Q: The target is gluconokinase from a Verrucomicrobiota bacterium.

Target sequence: MPKKSSRAVILMGVAGSGKTAVGMRVAQKLDWILLDADDFHPPANIEKMKHGIPLNDLDRAPWLQRLHDELQRQIAEGHSVILACSALKESYRKVLRDEVSPPLFVYLDVDPETIRDRLQHRTHFFPKELMESQFAALEKPRDAIIVDARKPLNEVVEQVIQAVTGLTD

Starting minibinder: MTPEERHRIFLELFLLHLELKKIYHRLRRRRSRRARRLERFVQRLIEEIGVIVDAYFTFGNFPRR

Computed backbone of the complex, before any changes:
């Protein structure tokens, strides 16, 4: 029973782009609901992860549907919400969209070198192959607000706030 | 470290990350100064662990090598 305009925002980008840090700070500053896509995997996906079995798109489908449904539930309850979700492929973004209450996609744009510099203290835990797979999977969005995530965290947070509150339009 | 040991460590960090987010959300609903200080501490843990696990589990990619 929404009585006023509520916003659903999807903060997307590759691993290491700052989605969680930016999302938490934006949600704090705007007093919005914060969701993280990793919290919504069905138990079957968690079981595959426990056994070292990669998820496929059949596994992702119910996960993406859960995310879509939770975004719409928050909007219907009158809440504004920001979801941190990599959303790297257009087919995933299609499931997350909604015809009545479409979420706004905000893409944290960052290059592999910047991510490598951010992860340099963790190189033993983040093989180059994982970073490469992120960028190989990325289908850059055409309909997202693009935010330069090479900037310092506070600047990125401010740019996202401006974009989602309509100050840039 | 073997790929299997690395996977087990990242899985444990991923599950911890999920639990920390539950704690964070409970703390956000409280209004005390003690809860806010603990919230900031938990927020920092979530951010640091999130950097580590995000790449590893975004697609369920578990490299065999």
């Amino acid at each position: 029973m929404p009585k006023k305009s509520s916003r659903a925002v999807i903060l997307m980008g590759v691993a290491g782009s700052g989605k969680t840090a930016v999302g938490m700070r934006v949600a704090q500053k705007l007093d919005w609901i914060l969701l993280d896509a990793d919290d919504f995997h069905p138990p079957a996906n968690i079981e595959k992860m426990k056994h070292g079995i990669p998820l496929n798109d059949l596994d992702r489908a119910p996960w993406l549907q859960r995310l879509h449904d939770e975004l719409q539930r928050q909007i219907a309850e009158g809440h504004s919400v920001i979801l941190a979700c990599s959303a790297l492929k257009e087919s995933y973004r299609k499931v997350l969209r909604d015809e009545v209450s479409p979420p706004l996609f905000v893409y944290l744009d960052v290059d592999p070198e910047t991510i490598r510099d951010r992860l340099q203290h963790r190189t033993h835990f983040f093989p180059k192959e994982l970073m490469e797979s992120q960028f190989a999977a990325l289908e850059k969005p055409r309909d997202a607000i693009i935010v330069d995530a090479r900037k310092p965290l506070n600047e990125v947070v401010e740019q996202v706030i401006q974009a989602v509150t309509g100050l840039t339009d | 470290m073997t790929p299997e040991e690395r996977h087990r460590i990242f899985l444990e960090l991923f599950l911890l990350h999920l639990e920390l987010k539950k704690i964070y959300h409970r703390l956000r609903r409280r209004r005390s100064r003690r809860a806010r200080r603990l919230e900031r501490f938990v927020q920092r843990l979530i951010e640091e662990i999130g950097v580590i696990v995000d790449a590893y589990f975004t697609f369920g990619n578990f490299p065999r090598r």

A: Every structure here, and every verdict on binding, is computed rather than measured.

Q: What does the binder mutation Leu11Ile do?

A: Leu11, in the first helix, rests against target Met49 and Lys50. The swap is predicted to improve binding and enters the parent sequence. Isoleucine keeps the same partners, so contacts alone don't explain the gain.

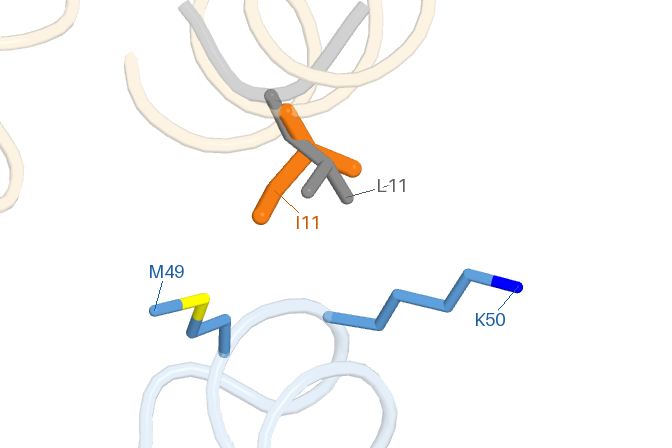
Leu11Ile beside target Met49 and Lys50, with the old side chain gray, the new one orange and target residues blue. These views use one predicted model apiece and draw its polar contacts as dashes; the description keeps to bonds found in a majority of the models.

Q: And Phe59Trp, in the binder's loop?

A: Phe59 touches target Leu88 and Tyr92. Predicted binding hardly changes, so phenylalanine stays. Tryptophan finds no steady partner, and it is unclear why that costs so little.

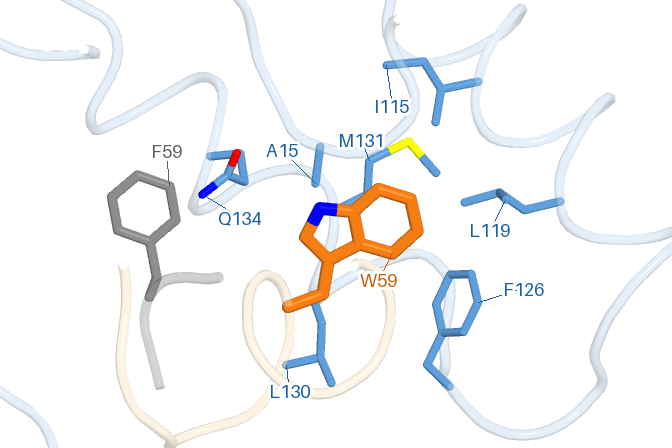
Phe59Trp, with the old binder overlaid on the new pose, near target Phe126, Leu130 and Gln134.

Q: What about His25Leu?

A: His25, in the first helix, lies against Leu34 on a target strand. The mutation is predicted to impair binding and is dropped. Leucine makes no lasting contact, and binder Tyr24 and Gln43 lose hydrogen bonds to target Gln28, either of which may contribute.

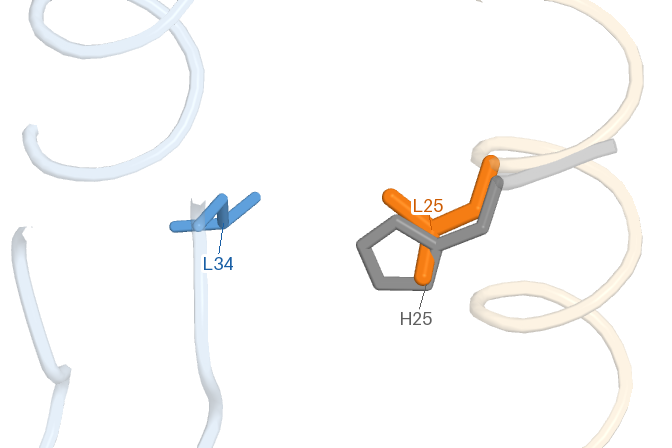
His25Leu beside target Leu34.

Q: How does His7Glu fare?

A: Early in the first helix, His7 hydrogen-bonds to the backbone of target Met49 and Gly52. Glutamate is predicted to destabilize the complex severely, so histidine remains. The new side chain only grazes Gly52, and binder Lys21 loses its salt bridge to target Asp39. This site probably needs a hydrogen-bond donor, which glutamate lacks.

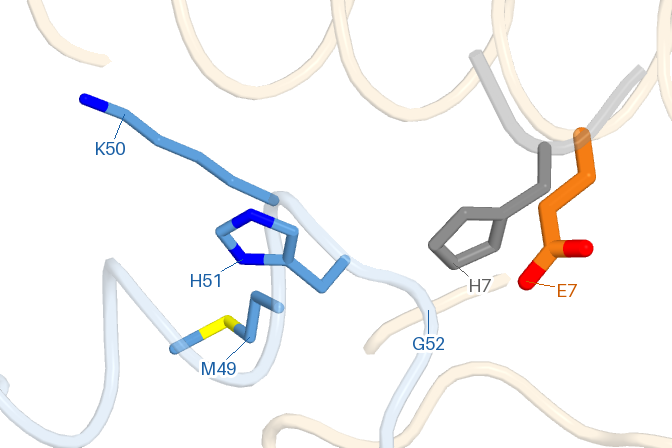
His7Glu near target Met49 and Gly52.

Q: What happens with Asn61His?

A: This loop asparagine has no steady target contact, yet replacing it is predicted to impair binding, and the mutation is discarded. Histidine just brushes target Leu130, which offers little explanation.

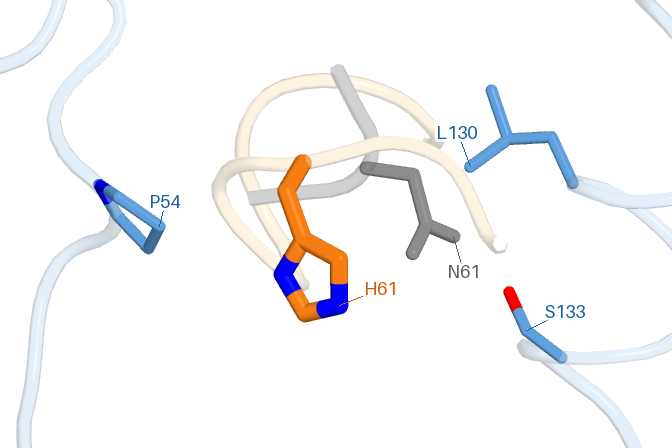
Asn61His near target Pro54, Leu130 and Ser133.

Q: And Glu47Gln, in the second helix?

A: Glu47 touches target Ala21 and forms a salt bridge with target Arg25. Glutamine is predicted to impair binding greatly and is rejected. It keeps the Ala21 contact but loses the bridge. The two side chains are similar in size, so the charge likely matters.

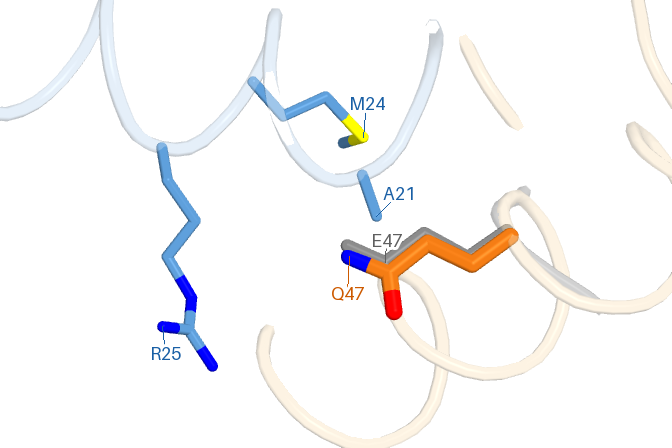
Glu47Gln beside target Ala21 and Arg25.

Q: What does Asp54Gln do?

A: From the second helix, Asp54 touches target Ala15 and pairs with target Lys19, while sitting near the target's negative Asp38. The mutation is predicted to stabilize the complex and is carried forward. Gln54 lightly touches those residues and others, including target Thr20, while binder Ala55 and Tyr56 gain contact with target Leu130. Relief from charge repulsion plausibly outweighs the lost salt bridge.

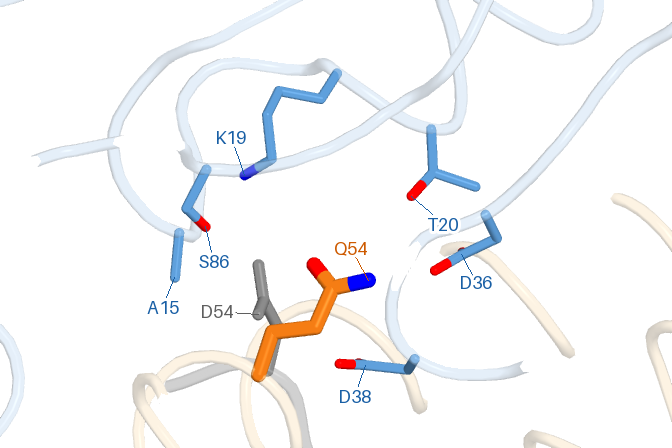
Asp54Gln among target Lys19, Thr20 and Asp38.

Q: What comes of Phe14Val?

A: Phe14 reaches from the first helix to target Asp38, Ile46 and Met49. Valine is predicted to destabilize the complex sharply and is not kept. The binder can no longer be placed reliably, suggesting that the large ring is an anchor valine cannot replace.

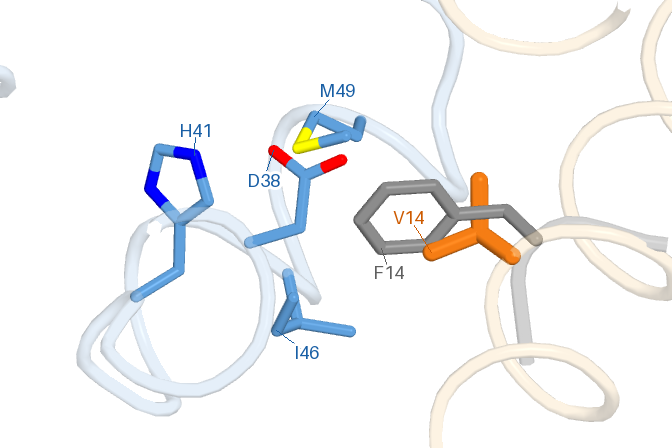
Phe14Val, overlaid on the earlier design's pose, near target Asp38, Ile46 and Met49.

Q: How about Asn61Glu?

A: Asn61 now skims target Pro54, Leu55 and Arg60. This round is predicted to leave binding about level, so the parent sequence stands. Glutamate forms a salt bridge with Arg60, perhaps only repaying the cost of drawing both charges out of water.

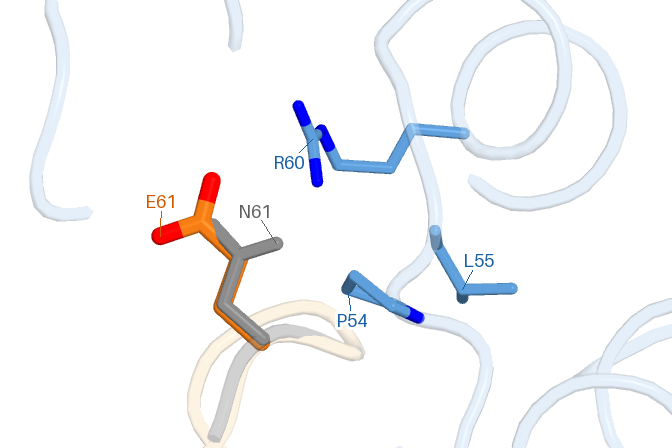
Asn61Glu near target Pro54, Leu55 and Arg60.

Q: And Leu18Tyr?

A: Leu18, in the first helix, sits against target Asp38 and Asp39. Tyrosine is predicted to impair binding badly and is set aside. It touches only Asp39, and binder Phe59 loses target Leu88, so the rigid ring may shift how the binder sits.

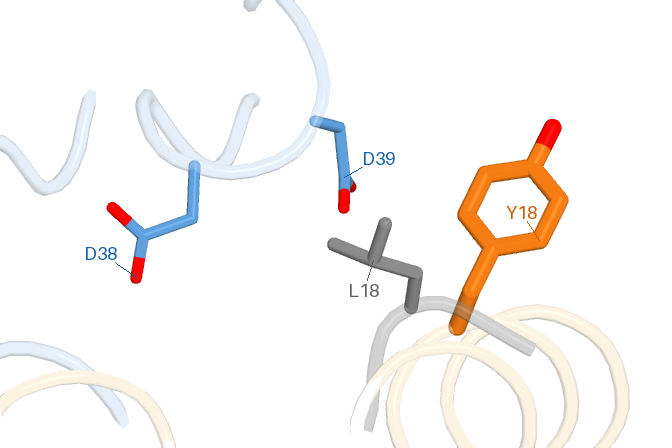
Leu18Tyr beside target Asp38 and Asp39.

Q: What does Phe59Asp bring?

A: Phe59 now contacts target Arg60, Trp63, Ser86, Ala87, Leu88 and Tyr92. Aspartate is predicted to improve binding and joins the parent sequence. It still touches Trp63, Ser86 and Tyr92, and hydrogen-bonds to the backbone of Ala87 and Leu88. Binder Asn61 also gains a hydrogen bond to target Arg60. Despite the hydrophobic neighbors, backbone NH groups probably make this a good site for a carboxylate.

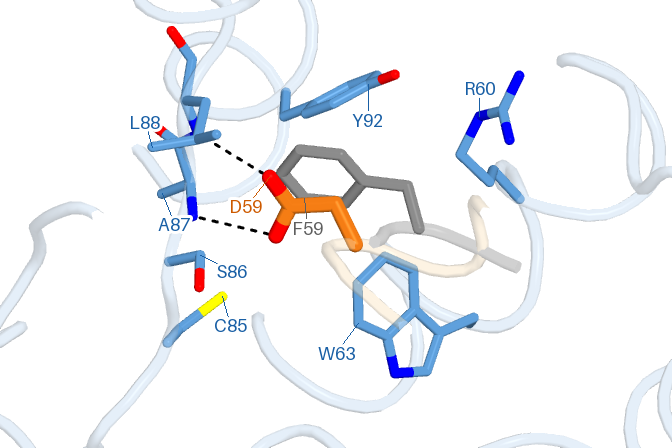
Phe59Asp among target Trp63, Ser86, Ala87, Leu88 and Tyr92.

Q: What about Ala55Tyr?

A: Ala55, in the second helix, meets target Phe126 and Leu130. Predicted stability is much the same, so alanine stays. Tyrosine reaches target Ala15, Leu119 and Phe126, but binder Val51 loses the latter two, suggesting an even trade.

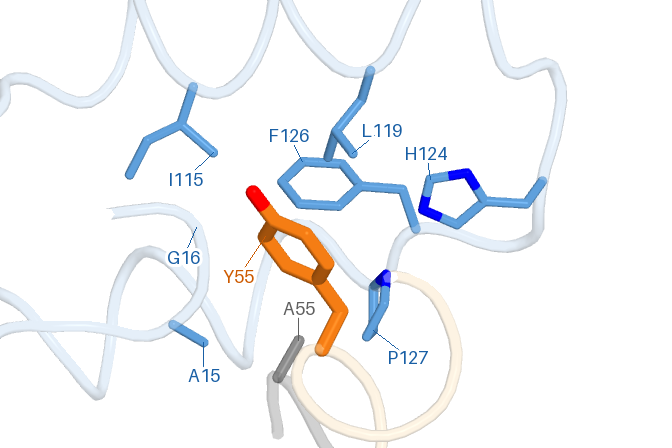
Ala55Tyr near target Ala15, Leu119 and Phe126.

Q: And Pro63Tyr, in the loop?

A: Pro63 leans on target Leu130. The mutation is predicted to be roughly neutral and isn't adopted. Tyrosine adds target Glu129 and Ser133, possibly offset by contacts that binder Thr58 and Phe62 give up.

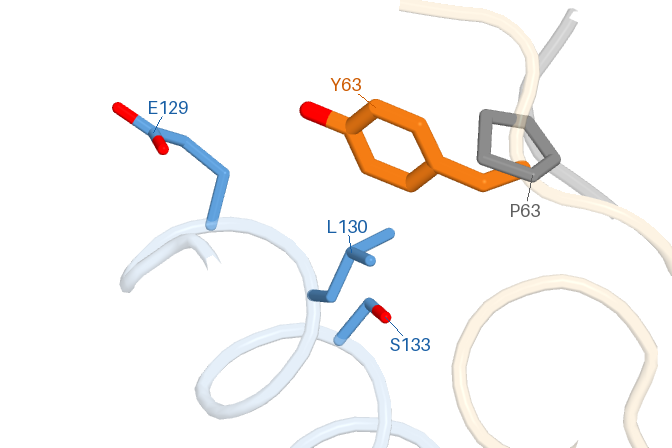
Pro63Tyr beside target Glu129, Leu130 and Ser133.

Q: How does His25Phe fare?

A: His25 still touches target Leu34. Phenylalanine is predicted to preserve binding, leaving the parent sequence unchanged. It holds the contact that leucine lost, so a flat ring seems to be what counts.

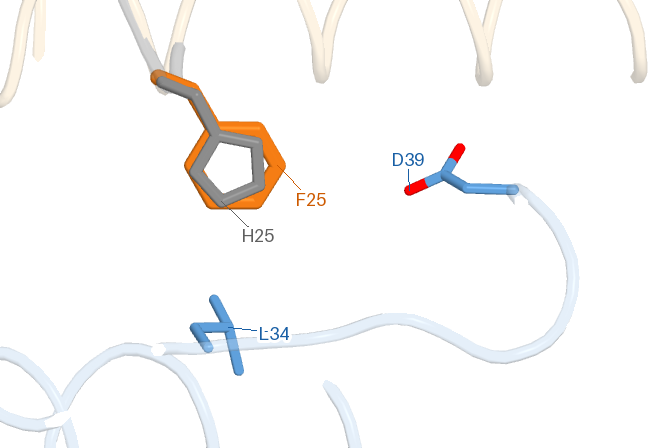
His25Phe near target Leu34 and Asp39.

Q: What happens with Asn61Tyr?

A: Asn61 now hydrogen-bonds to target Arg60 and Tyr92. Tyrosine is predicted to destabilize the complex and is dropped. It loses both bonds and merely grazes Arg60. Together with the histidine and glutamate rounds, this suggests rings fit poorly here.

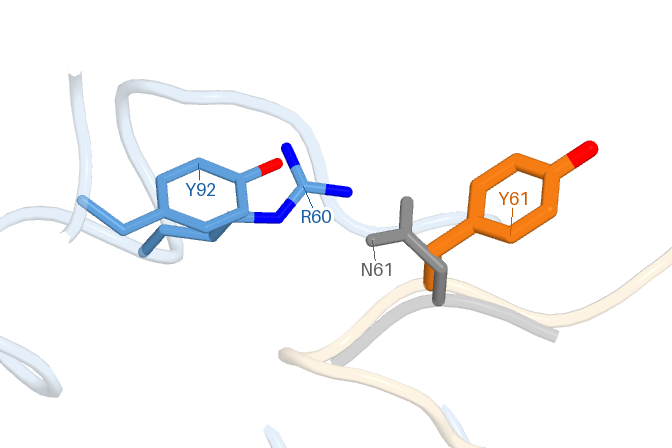
Asn61Tyr beside target Arg60 and Tyr92.

Q: And Leu18Arg?

A: Leu18 contacts target Asp38 and Asp39. Binding is predicted to hold steady, and leucine is retained. Arginine lies against Asp39 and hydrogen-bonds to its backbone. Flexible and positive, it may suit this acidic patch better than tyrosine does.

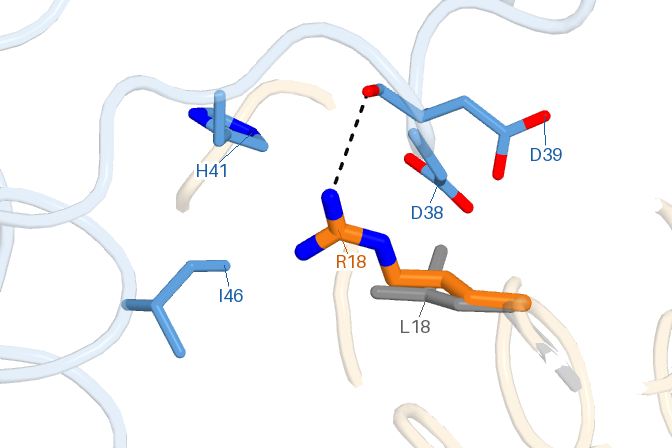
Leu18Arg near target Asp38 and Asp39.

Q: What does Glu39Leu do?

A: Glu39, in the second helix, hydrogen-bonds to target Gln28. Little change in binding is predicted, so glutamate stays. Leucine scarcely reaches Gln28, and binder Glu48 loses its salt bridge to target Arg122, implying that neither link is essential.

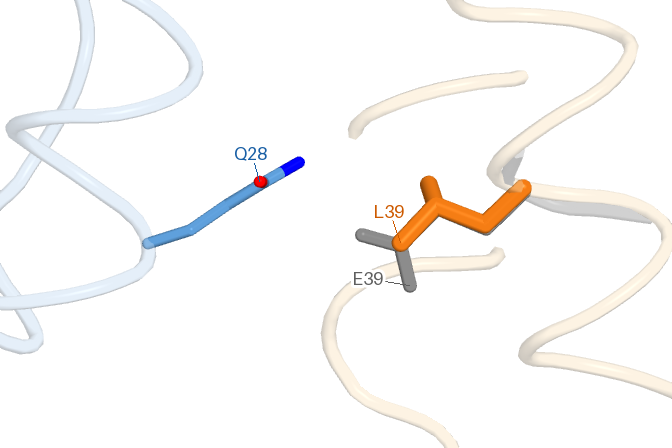
Glu39Leu beside target Gln28.

Q: How about Tyr56Ala?

A: Tyr56 ends the second helix, against target Leu130. Shortening it is predicted to impair binding, so tyrosine remains. Alanine makes only a glancing contact, probably leaving that hydrophobic side chain less covered.

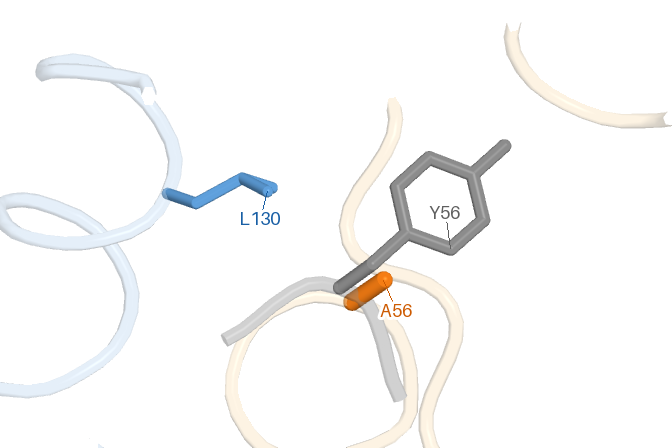
Tyr56Ala beside target Leu130.

Q: And Val51Tyr?

A: Val51, in the same helix, nestles against target Leu119 and Phe126. The complex is predicted to be about as stable, and valine is kept. Tyrosine touches target Gly16, Gly18, Leu119 and Arg122, but losses elsewhere, at target Gln28 and Phe125, may cancel any benefit.

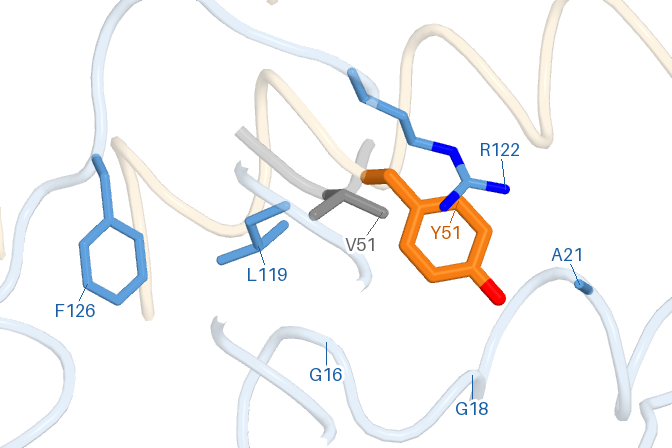
Val51Tyr among target Gly16, Gly18, Leu119 and Arg122.

Q: Which design comes out best?

A: The one carrying Leu11Ile, Asp54Gln and Phe59Asp. Together they are predicted to improve binding greatly over the start, with a confidently modelled interface.

Final sequence: MTPEERHRIFIELFLLHLELKKIYHRLRRRRSRRARRLERFVQRLIEEIGVIVQAYFTDGNFPRR

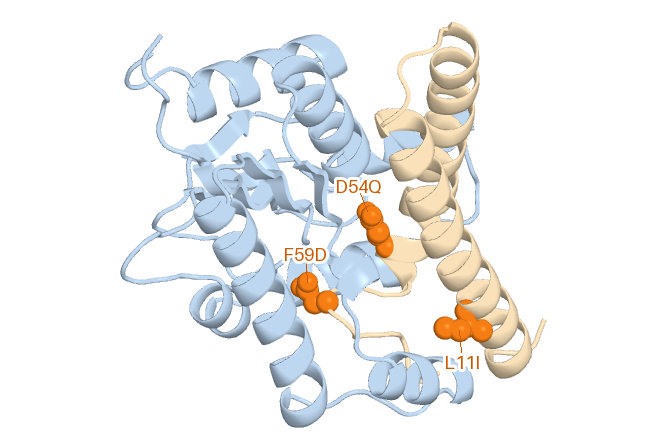
The final complex, with the target pale blue, the binder pale orange and binder Ile11, Gln54 and Asp59 as orange spheres.

Q: What does this target want from a binder?

A: On the binder's first helix, the predictions favor a hydrogen-bond donor at 7, isoleucine over leucine at 11 and a large aromatic at 14, all around target Met49. They also favor a flat ring at 25, against target Leu34.

On the second helix, they favor a negative charge at 47 for target Arg25, a neutral polar side chain at 54 near target Asp38, and bulk at 56 over target Leu130. In the loop, they prefer aspartate at 59, bonded to the backbone of target Ala87 and Leu88.

They argue against glutamate at binder position 7, shrinking 14 or 56, leucine at 25, neutralizing 47, tyrosine at 18 and rings at 61. Extra bulk from tyrosine at 51, 55 or 63 rearranges contacts without a predicted gain.